The target was a carrier domain-containing protein from Actinomycetes.

Target sequence: MSTEDARTELRQQLFAILSEVAGGVLDNQVIEGDTEFPDTGMSSIEYLALIEKIETKLDVFIDLEENEELTSVDKFCDYLLEQVPTS

Starting antibody Fv, with heavy chain (HC) and light chain (LC) each numbered sequentially: VH: QVHLVQSGAEVKEPGSSVTVSCKASGGSFKIHPFSWVRQAPGQGLEWMGGILSFFRETTSAQRFQGRVTFTADESTTTVYMDLSSLRSDDTAVYYCARGHDGESSRRLLIGATSLGSWGQGTLVTVSS VL: EIVMTQSPATLSLSSGERATLSCRASRSVDKYLAWYQQKPGQAPRLLIYDASKLGTGFSARFAGSGSGTEFTLTISSLQSEDSAIYYCQQYILGTPLTFGQGTKVEIK

Here is the predicted structure of the unmutated complex.
Amino acid sequence: MSTEDARTELRQQLFAILSEVAGGVLDNQVIEGDTEFPDTGMSSIEYLALIEKIETKLDVFIDLEENEELTSVDKFCDYLLEQVPTS
Amino acid sequence: QVHLVQSGAEVKEPGSSVTVSCKASGGSFKIHPFSWVRQAPGQGLEWMGGILSFFRETTSAQRFQGRVTFTADESTTTVYMDLSSLRSDDTAVYYCARGHDGESSRRLLIGATSLGSWGQGTLVTVSS
Amino acid sequence: EIVMTQSPATLSLSSGERATLSCRASRSVDKYLAWYQQKPGQAPRLLIYDASKLGTGFSARFAGSGSGTEFTLTISSLQSEDSAIYYCQQYILGTPLTFGQGTKVEIK
């Protein structure tokens, strides 16, 4: 699988997770891969729910203190492609 | 370990305003909530509210709503508390404190953390 | 708003004794309970978090326990440097942070 194919699959998975945790808040918006979450009306509680869901579905740990720039789907893709898979 | 340094003591007249700054260094800033807690002389601790600059969120305790404003400058890693319409019972030491992530970063929300790192405190005296 | 009530107001003990401080919440705060130590002229220090976990730089002589509405801080062998005021604080999601009124621990 190419890096671009893996990124596309991960990106689609992240959008599905995003819809699950924040669908009601984001229903009226077009969210692109580079859309900054702070600009969408997403709350801090929804963001932390997104983190938790990503961690459980992808079996990873995200240290938020180390990763202050995880502000969009594309930034999560960049980070997670470096982490996944190791087990 | 994050280190918090606050601005110096202030003496104010009733009806005026004060701004207390709190500069964070040596640790994460924008994803951590910062709280402001005050302590009147000889009294206990009172939470005033806080800020989470990552999502531009603020919360004020009901007692201070309309009088307190919290802001942040991410470029200088500094949070600010502005308290207006000062009165003599606002005389207190004002502390900033950064939220503590304990075992889980999933709780780094304003009003939902313990307070792991504290500034040295800023005495604000409002003349009677 | 959740009211935190500490007892006793003052605890005066001899060096080496076991100190027991109580904190009661007006409704359940689950495990989301912290204890702070504050010495005169100093900022509070985070002593216990999540009801039972020890803060950085504190001796294992300090132990926290409890959940829900009733919590205890124990100092197993009181030393002179433990003379301070101790505050409990709840941080359950959905309510403003609130502190207990404090328990002053003194060495006779």

Every structure and outcome described here was predicted by computation rather than measured.

## Step 1: HC 31, 52, 55 and 109

Swapping HC Ile31 to Lys, Leu52 to Thr, Phe55 to Trp and Leu109 to Tyr ranked lower than the start. HC Trp55 kept its neighbors, but HC Lys31 gave up packing on target Leu64 and Glu68, and HC Tyr109 lost target Ile45 and Leu48. The pose shifted, and lost hydrophobic contact may have contributed to the drop.

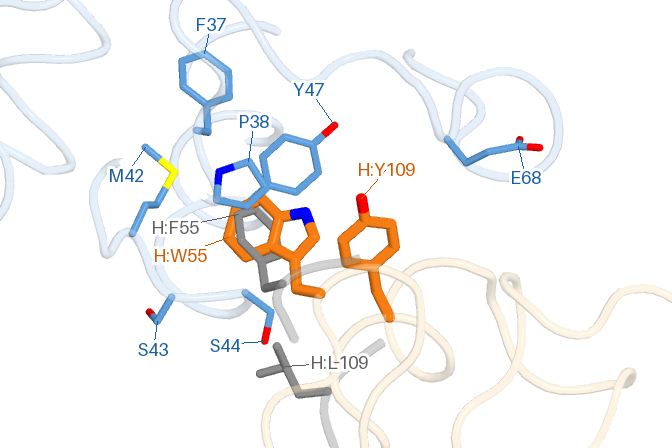
HC Phe55 to Trp and Leu109 to Tyr near target Phe37, Ser44 and Tyr47, with old side chains gray, new ones orange and target residues blue. The close-ups each come from a single predicted structure, whose polar contacts are dashed; the discussion ignores those that don't recur across predictions.

## Step 2: HC 107

HC Arg107 to Phe, in CDR-H3, left the ranking about level. The arginine had only grazed target Leu48, whereas the ring packed against target Leu64. However, HC Arg106 lost its salt bridge to target Glu55, perhaps canceling the gain. The swap was not kept.

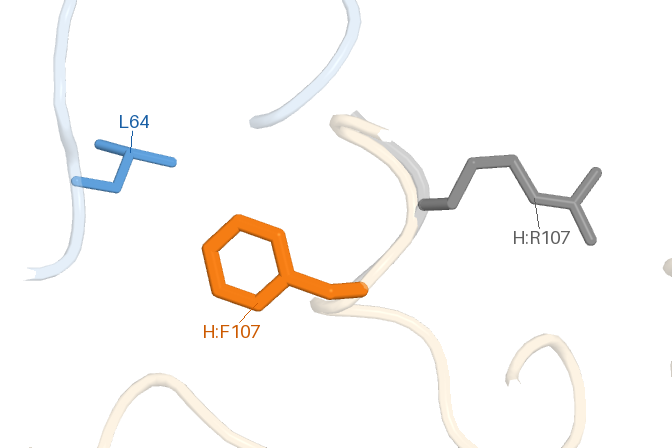
HC Arg107 to Phe beside target Leu64.

## Step 3: HC 29, 56, 106 and 108

Combining HC Phe29 to Leu, Arg56 to Thr, Arg106 to Asp and Leu108 to Pro was computed to be unfavorable. No reliable pose emerged, so the new contacts were unknown. Aspartate might have been repelled by target Glu55, the arginine's former partner, and proline might have constrained CDR-H3.

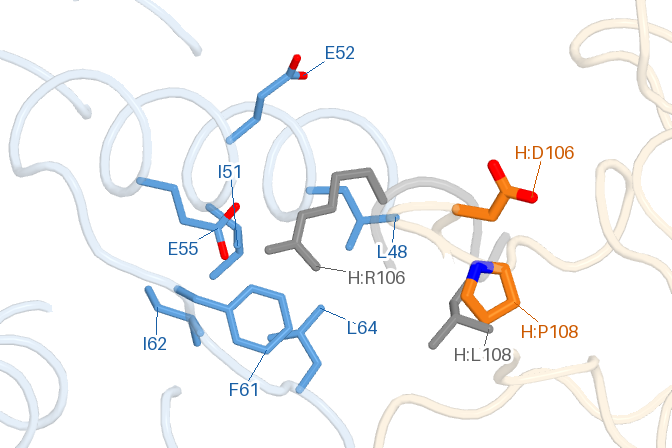
HC Arg106 to Asp and Leu108 to Pro, overlaid on the earlier pose near target Leu48, Glu55 and Ile62.

## Step 4: HC 105 and 107

With HC Ser105 to Tyr and Arg107 to Phe, the design ranked about the same. The serine had scarcely reached the target, but tyrosine lay against target Leu48, Ile51 and Leu64 and hydrogen-bonded to Glu55. Against that, HC Arg106 lost its salt bridge and HC Lys30 its hold on target Glu68. The start remained the best design so far.

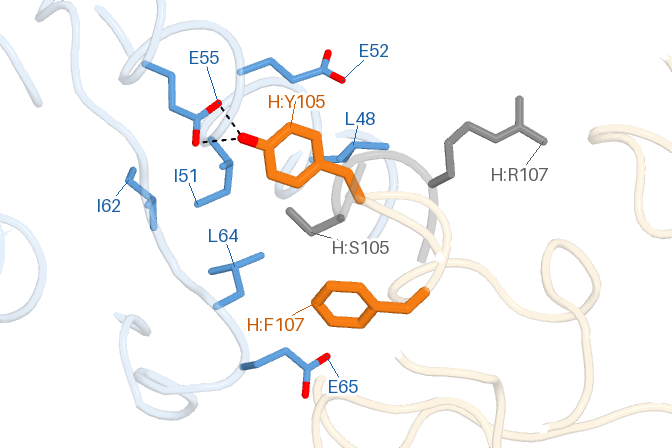
HC Ser105 to Tyr and Arg107 to Phe near target Leu48, Ile51, Glu55 and Leu64.

## Step 5: HC 55 and 108

HC Phe55 to Tyr with Leu108 to Tyr ranked lower. HC Tyr108 reached target Leu64, while HC Tyr55, in CDR-H2, added target Ser43 but lost Phe37. A hydroxyl may have suited that partly nonpolar site poorly, although either swap could have been responsible.

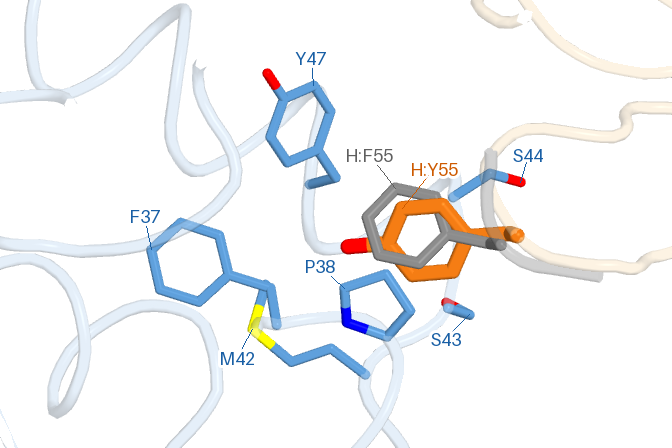
HC Phe55 to Tyr near target Phe37, Pro38, Met42 and Tyr47.

## Step 6: HC 106

Changing HC Arg106 to His was computed to be roughly neutral and was not retained. Histidine lost the arginine's salt bridge to target Glu55 and its hydrogen bond to the Ile62 backbone. In a shifted pose, HC His32 and Asp101 bonded to the backbone of target Leu64, possibly compensating.

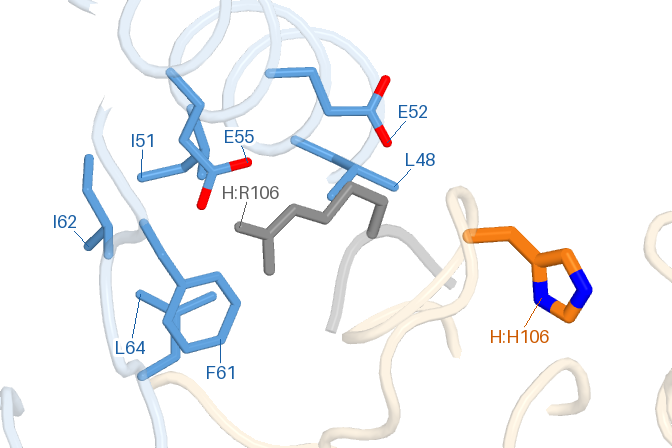
HC Arg106 to His near target Leu48, Glu52, Glu55 and Ile62.

## Step 7: HC 54, 105 and 107, LC 95

Together, HC Phe54 to Leu, Ser105 to Tyr, Arg107 to Phe and LC Thr95 to Ser ranked higher, and all were carried forward. HC Tyr105 covered target Leu48, Ile51 and Leu64 while hydrogen-bonding to Glu55 and the Ile62 backbone, a good match for a nonpolar patch with polar edges. HC Phe107 only brushed target Leu64, and the HC Arg106 salt bridge disappeared.

The CDR-H3 pair had been neutral in step 4, so the added swaps apparently mattered. Their own contacts did not show why: HC Leu54 kept target Tyr47 but lost Thr71, and LC Ser95 made no lasting contact.

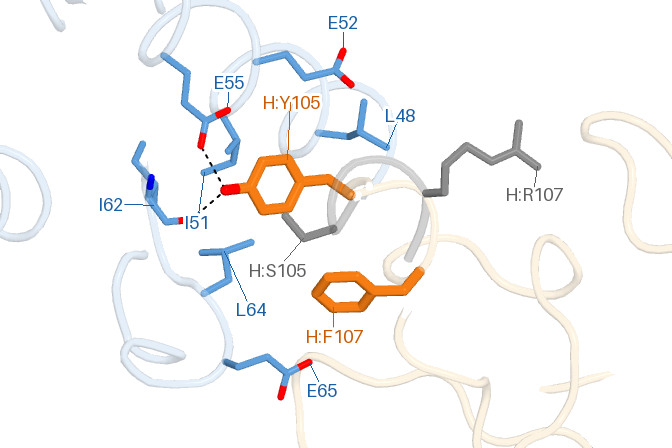
HC Ser105 to Tyr and Arg107 to Phe near target Leu48, Glu55, Ile62 and Leu64.

## Step 8: HC 55, 105, 107 and 108

HC Phe55 to Val, Tyr105 to His, Phe107 to Trp and Leu108 to Met ranked below the best design so far. HC His105 preserved the hydrogen bonds, but HC Val55 reached only target Ser44, and HC Met108 lost target Leu48 and Leu64. Thinner packing was a plausible cause.

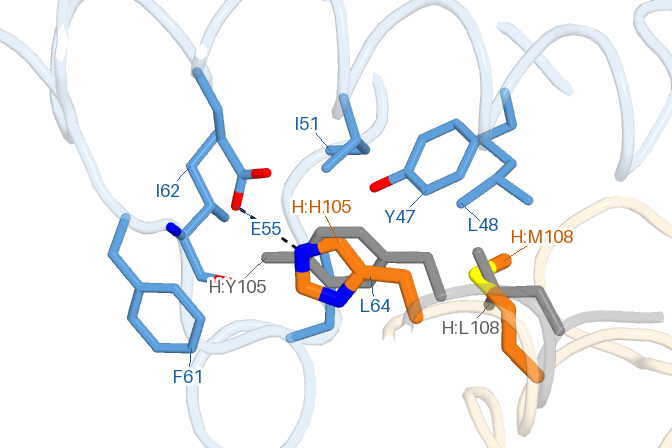
HC Tyr105 to His and Leu108 to Met near target Tyr47, Leu48, Glu55 and Leu64.

## Step 9: HC 28, 29, 30 and 107

The set of HC Ser28 to Thr, Phe29 to Asn, Lys30 to His and Phe107 to Met was computed to be unfavorable. In CDR-H1, HC Thr28 lost the serine's hydrogen bond to target Glu65, and HC His30 lost the lysine's salt bridge to target Glu69. The pose moved, suggesting that these polar links had helped anchor the loop.

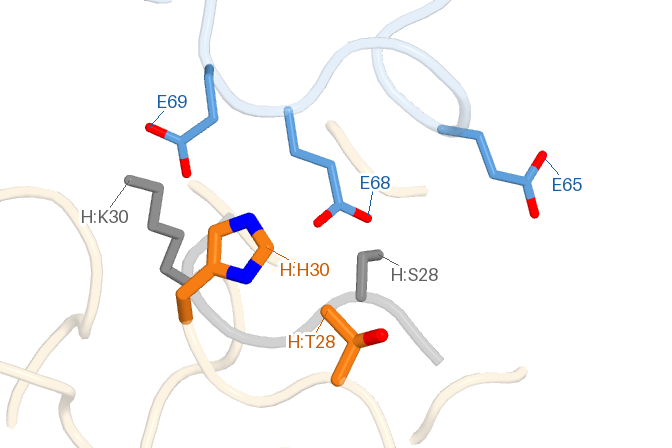
HC Lys30 to His and Ser28 to Thr near target Glu65, Glu68 and Glu69.

## Step 10: HC 30, 31, 55 and 105

The ranking fell sharply with HC Lys30 to His, Ile31 to Tyr, Phe55 to Trp and Tyr105 to Val. HC Tyr31 bonded to the target backbone from Glu68 to Leu70 but left Leu64, and HC His30 replaced a salt bridge with a hydrogen bond. HC Val105 held none of the tyrosine's contacts, probably a major cost.

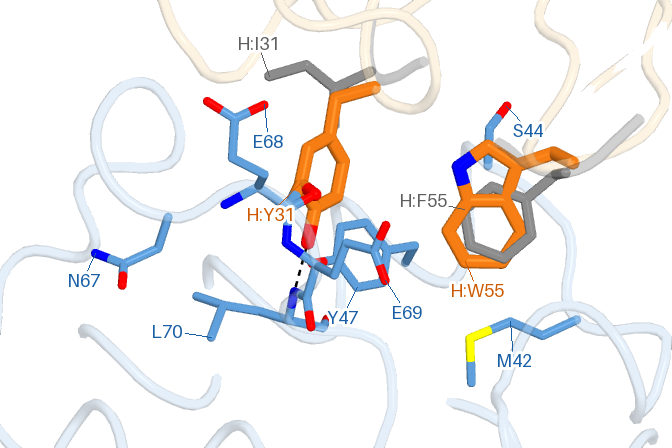
HC Phe55 to Trp and Ile31 to Tyr near target Met42, Tyr47, Glu68 and Leu70.

## Step 11: HC 28, 55, 105 and 109

HC Ser28 to Asp, Phe55 to Tyr, Tyr105 to His and Leu109 to Phe ranked far lower. Without a dependable pose, contacts could not explain the result. One possibility was repulsion between the new aspartate and target Glu65 and Glu68, which the serine had touched.

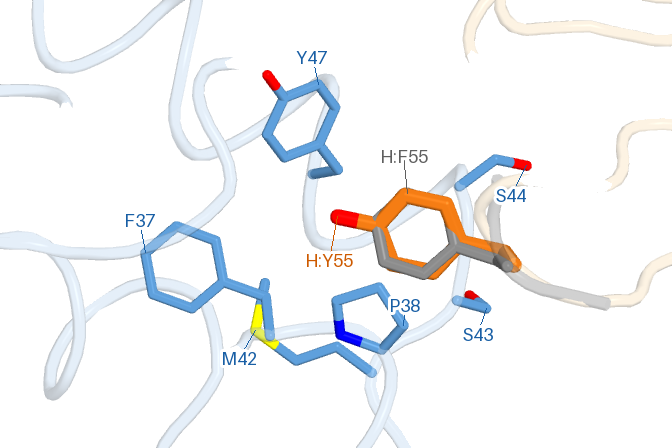
HC Phe55 to Tyr near target Phe37, Met42 and Tyr47.

## Step 12: HC 33

On its own, HC Pro33 to Ala was computed to be favorable and joined the best design so far. Neither residue touched the target steadily. Elsewhere, HC His32 and Asp101 gained packing on target Glu65, and HC Phe107 on target Leu64, while HC Ser28 and His32 lost hydrogen bonds to Glu65. Removing proline's backbone constraint may have let CDR-H1 settle differently.

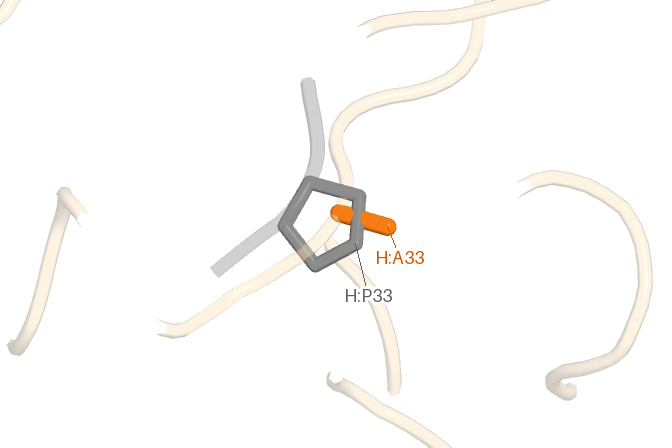
HC Pro33 to Ala, with no target residue close enough to be drawn.

## Step 13: HC 31, 54, 101 and 108

Swapping HC Ile31 to Phe, Leu54 to Phe, Asp101 to Glu and Leu108 to Ser was computed to be strongly unfavorable. HC Ser108 gave up the leucine's packing on target Tyr47, Leu48 and Leu64, and HC Phe31 also left Leu64. HC Glu101 kept a negative charge beside target Glu65. The pose shifted, likely reflecting the weakened hydrophobic center.

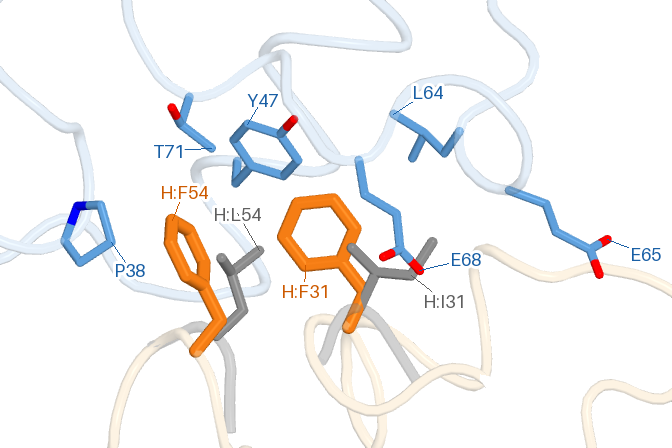
HC Ile31 to Phe and Leu54 to Phe near target Pro38, Tyr47, Glu68 and Thr71.

## Step 14: HC 28 and 55

HC Ser28 to Tyr plus Phe55 to Tyr ranked lower. HC Tyr28 rested against target Glu65 and Glu68 without the serine's hydrogen bonds. HC Tyr55 lost target Ser44, and HC Glu57 no longer packed on target Ser43 or Ser44. Either larger side chain may have disturbed a close polar fit.

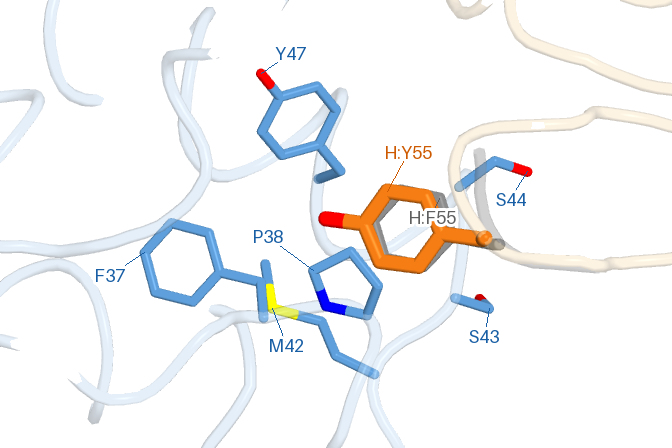
HC Phe55 to Tyr near target Ser43, Ser44 and Tyr47.

## Step 15: HC 55 and 104

Pairing HC Phe55 to Leu with Ser104 to Gly ranked higher, and both swaps were kept. Leucine gave up target Phe37 and Met42 but held Pro38, Ser43, Ser44 and Tyr47, while HC Leu54 gained target Thr71. Position 104 made no stable contact before or after. A smaller side chain may have seated CDR-H2 better, or glycine may have relaxed CDR-H3.

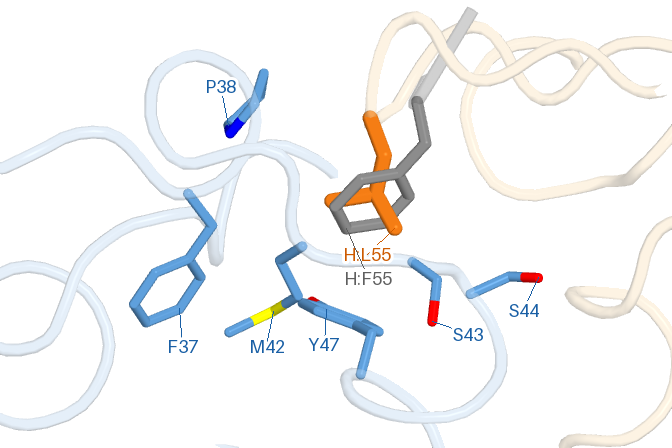
HC Phe55 to Leu near target Pro38, Ser43, Ser44 and Tyr47.

## Step 16: HC 54, 55 and 108, LC 93

A much lower ranking followed HC Leu54 to Tyr, Leu55 to Val, Leu108 to Phe and LC Leu93 to Ile. HC Tyr54 gained a hydrogen bond to the backbone of target Leu70. However, HC Val55 lost target Pro38 and Ser43, HC Phe108 lost target Leu48, and LC Ile93 only skimmed target Ile45. The leucines' shapes seemed to matter beyond hydrophobicity alone.

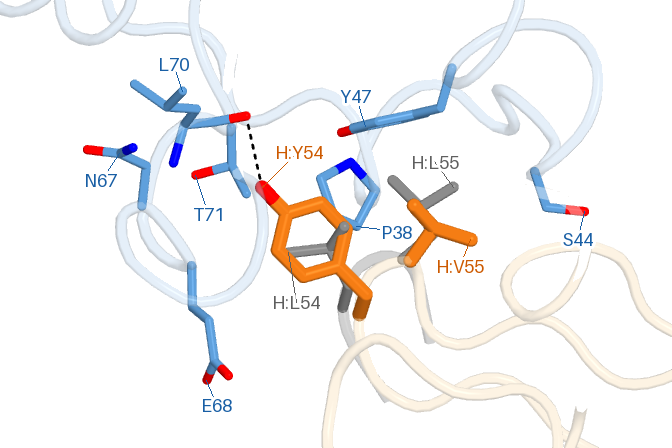
HC Leu54 to Tyr and Leu55 to Val near target Pro38, Tyr47, Leu70 and Thr71.

## What the predictions favored

The best design came from step 15 and ranked far higher than the start, with a confidently predicted interface. It carried HC Ala33, Leu54, Leu55, Gly104, Tyr105 and Phe107, plus LC Ser95.

Final sequence: VH: QVHLVQSGAEVKEPGSSVTVSCKASGGSFKIHAFSWVRQAPGQGLEWMGGILSLLRETTSAQRFQGRVTFTADESTTTVYMDLSSLRSDDTAVYYCARGHDGEGYRFLLIGATSLGSWGQGTLVTVSS VL: EIVMTQSPATLSLSSGERATLSCRASRSVDKYLAWYQQKPGQAPRLLIYDASKLGTGFSARFAGSGSGTEFTLTISSLQSEDSAIYYCQQYILGSPLTFGQGTKVEIK

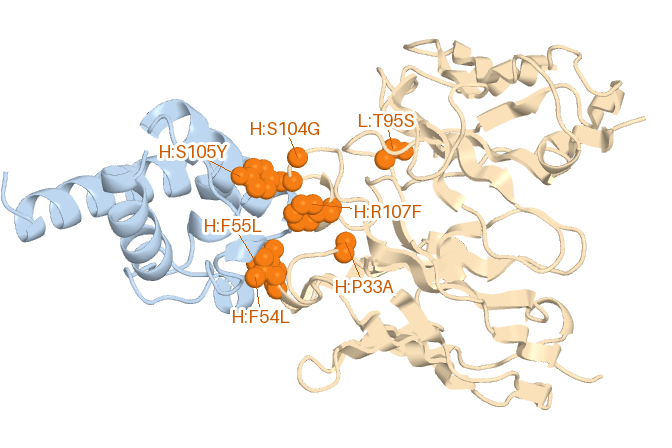
The final complex, with the target pale blue, the binder pale orange and side chains that differ from the start as orange spheres.

The predictions favored aliphatic packing across the target's nonpolar surface: HC Leu54 and Leu55 around target Tyr47, HC Ile31, Leu108 and Leu109 over target Leu64 and Leu48, and LC Leu93 on target Ile45. Tyrosine suited HC 105, combining a ring for packing with hydrogen bonds to target Glu55 and the Ile62 backbone. Alanine was preferred to proline at HC 33.

The target's acidic edges were matched by polar and positive partners: HC Ser28 with target Glu65 and Glu68, HC Lys30 with Glu69, and HC Arg56 with Asp39. HC Glu57 hydrogen-bonded to target Ser44.

The predictions argued against new acidic residues near target glutamates, valine at HC 105, replacing HC Ile31, Leu108 or Leu109, and Tyr, Trp or Val at HC 55. Those swaps were all tried alongside others, so each warning remained tentative.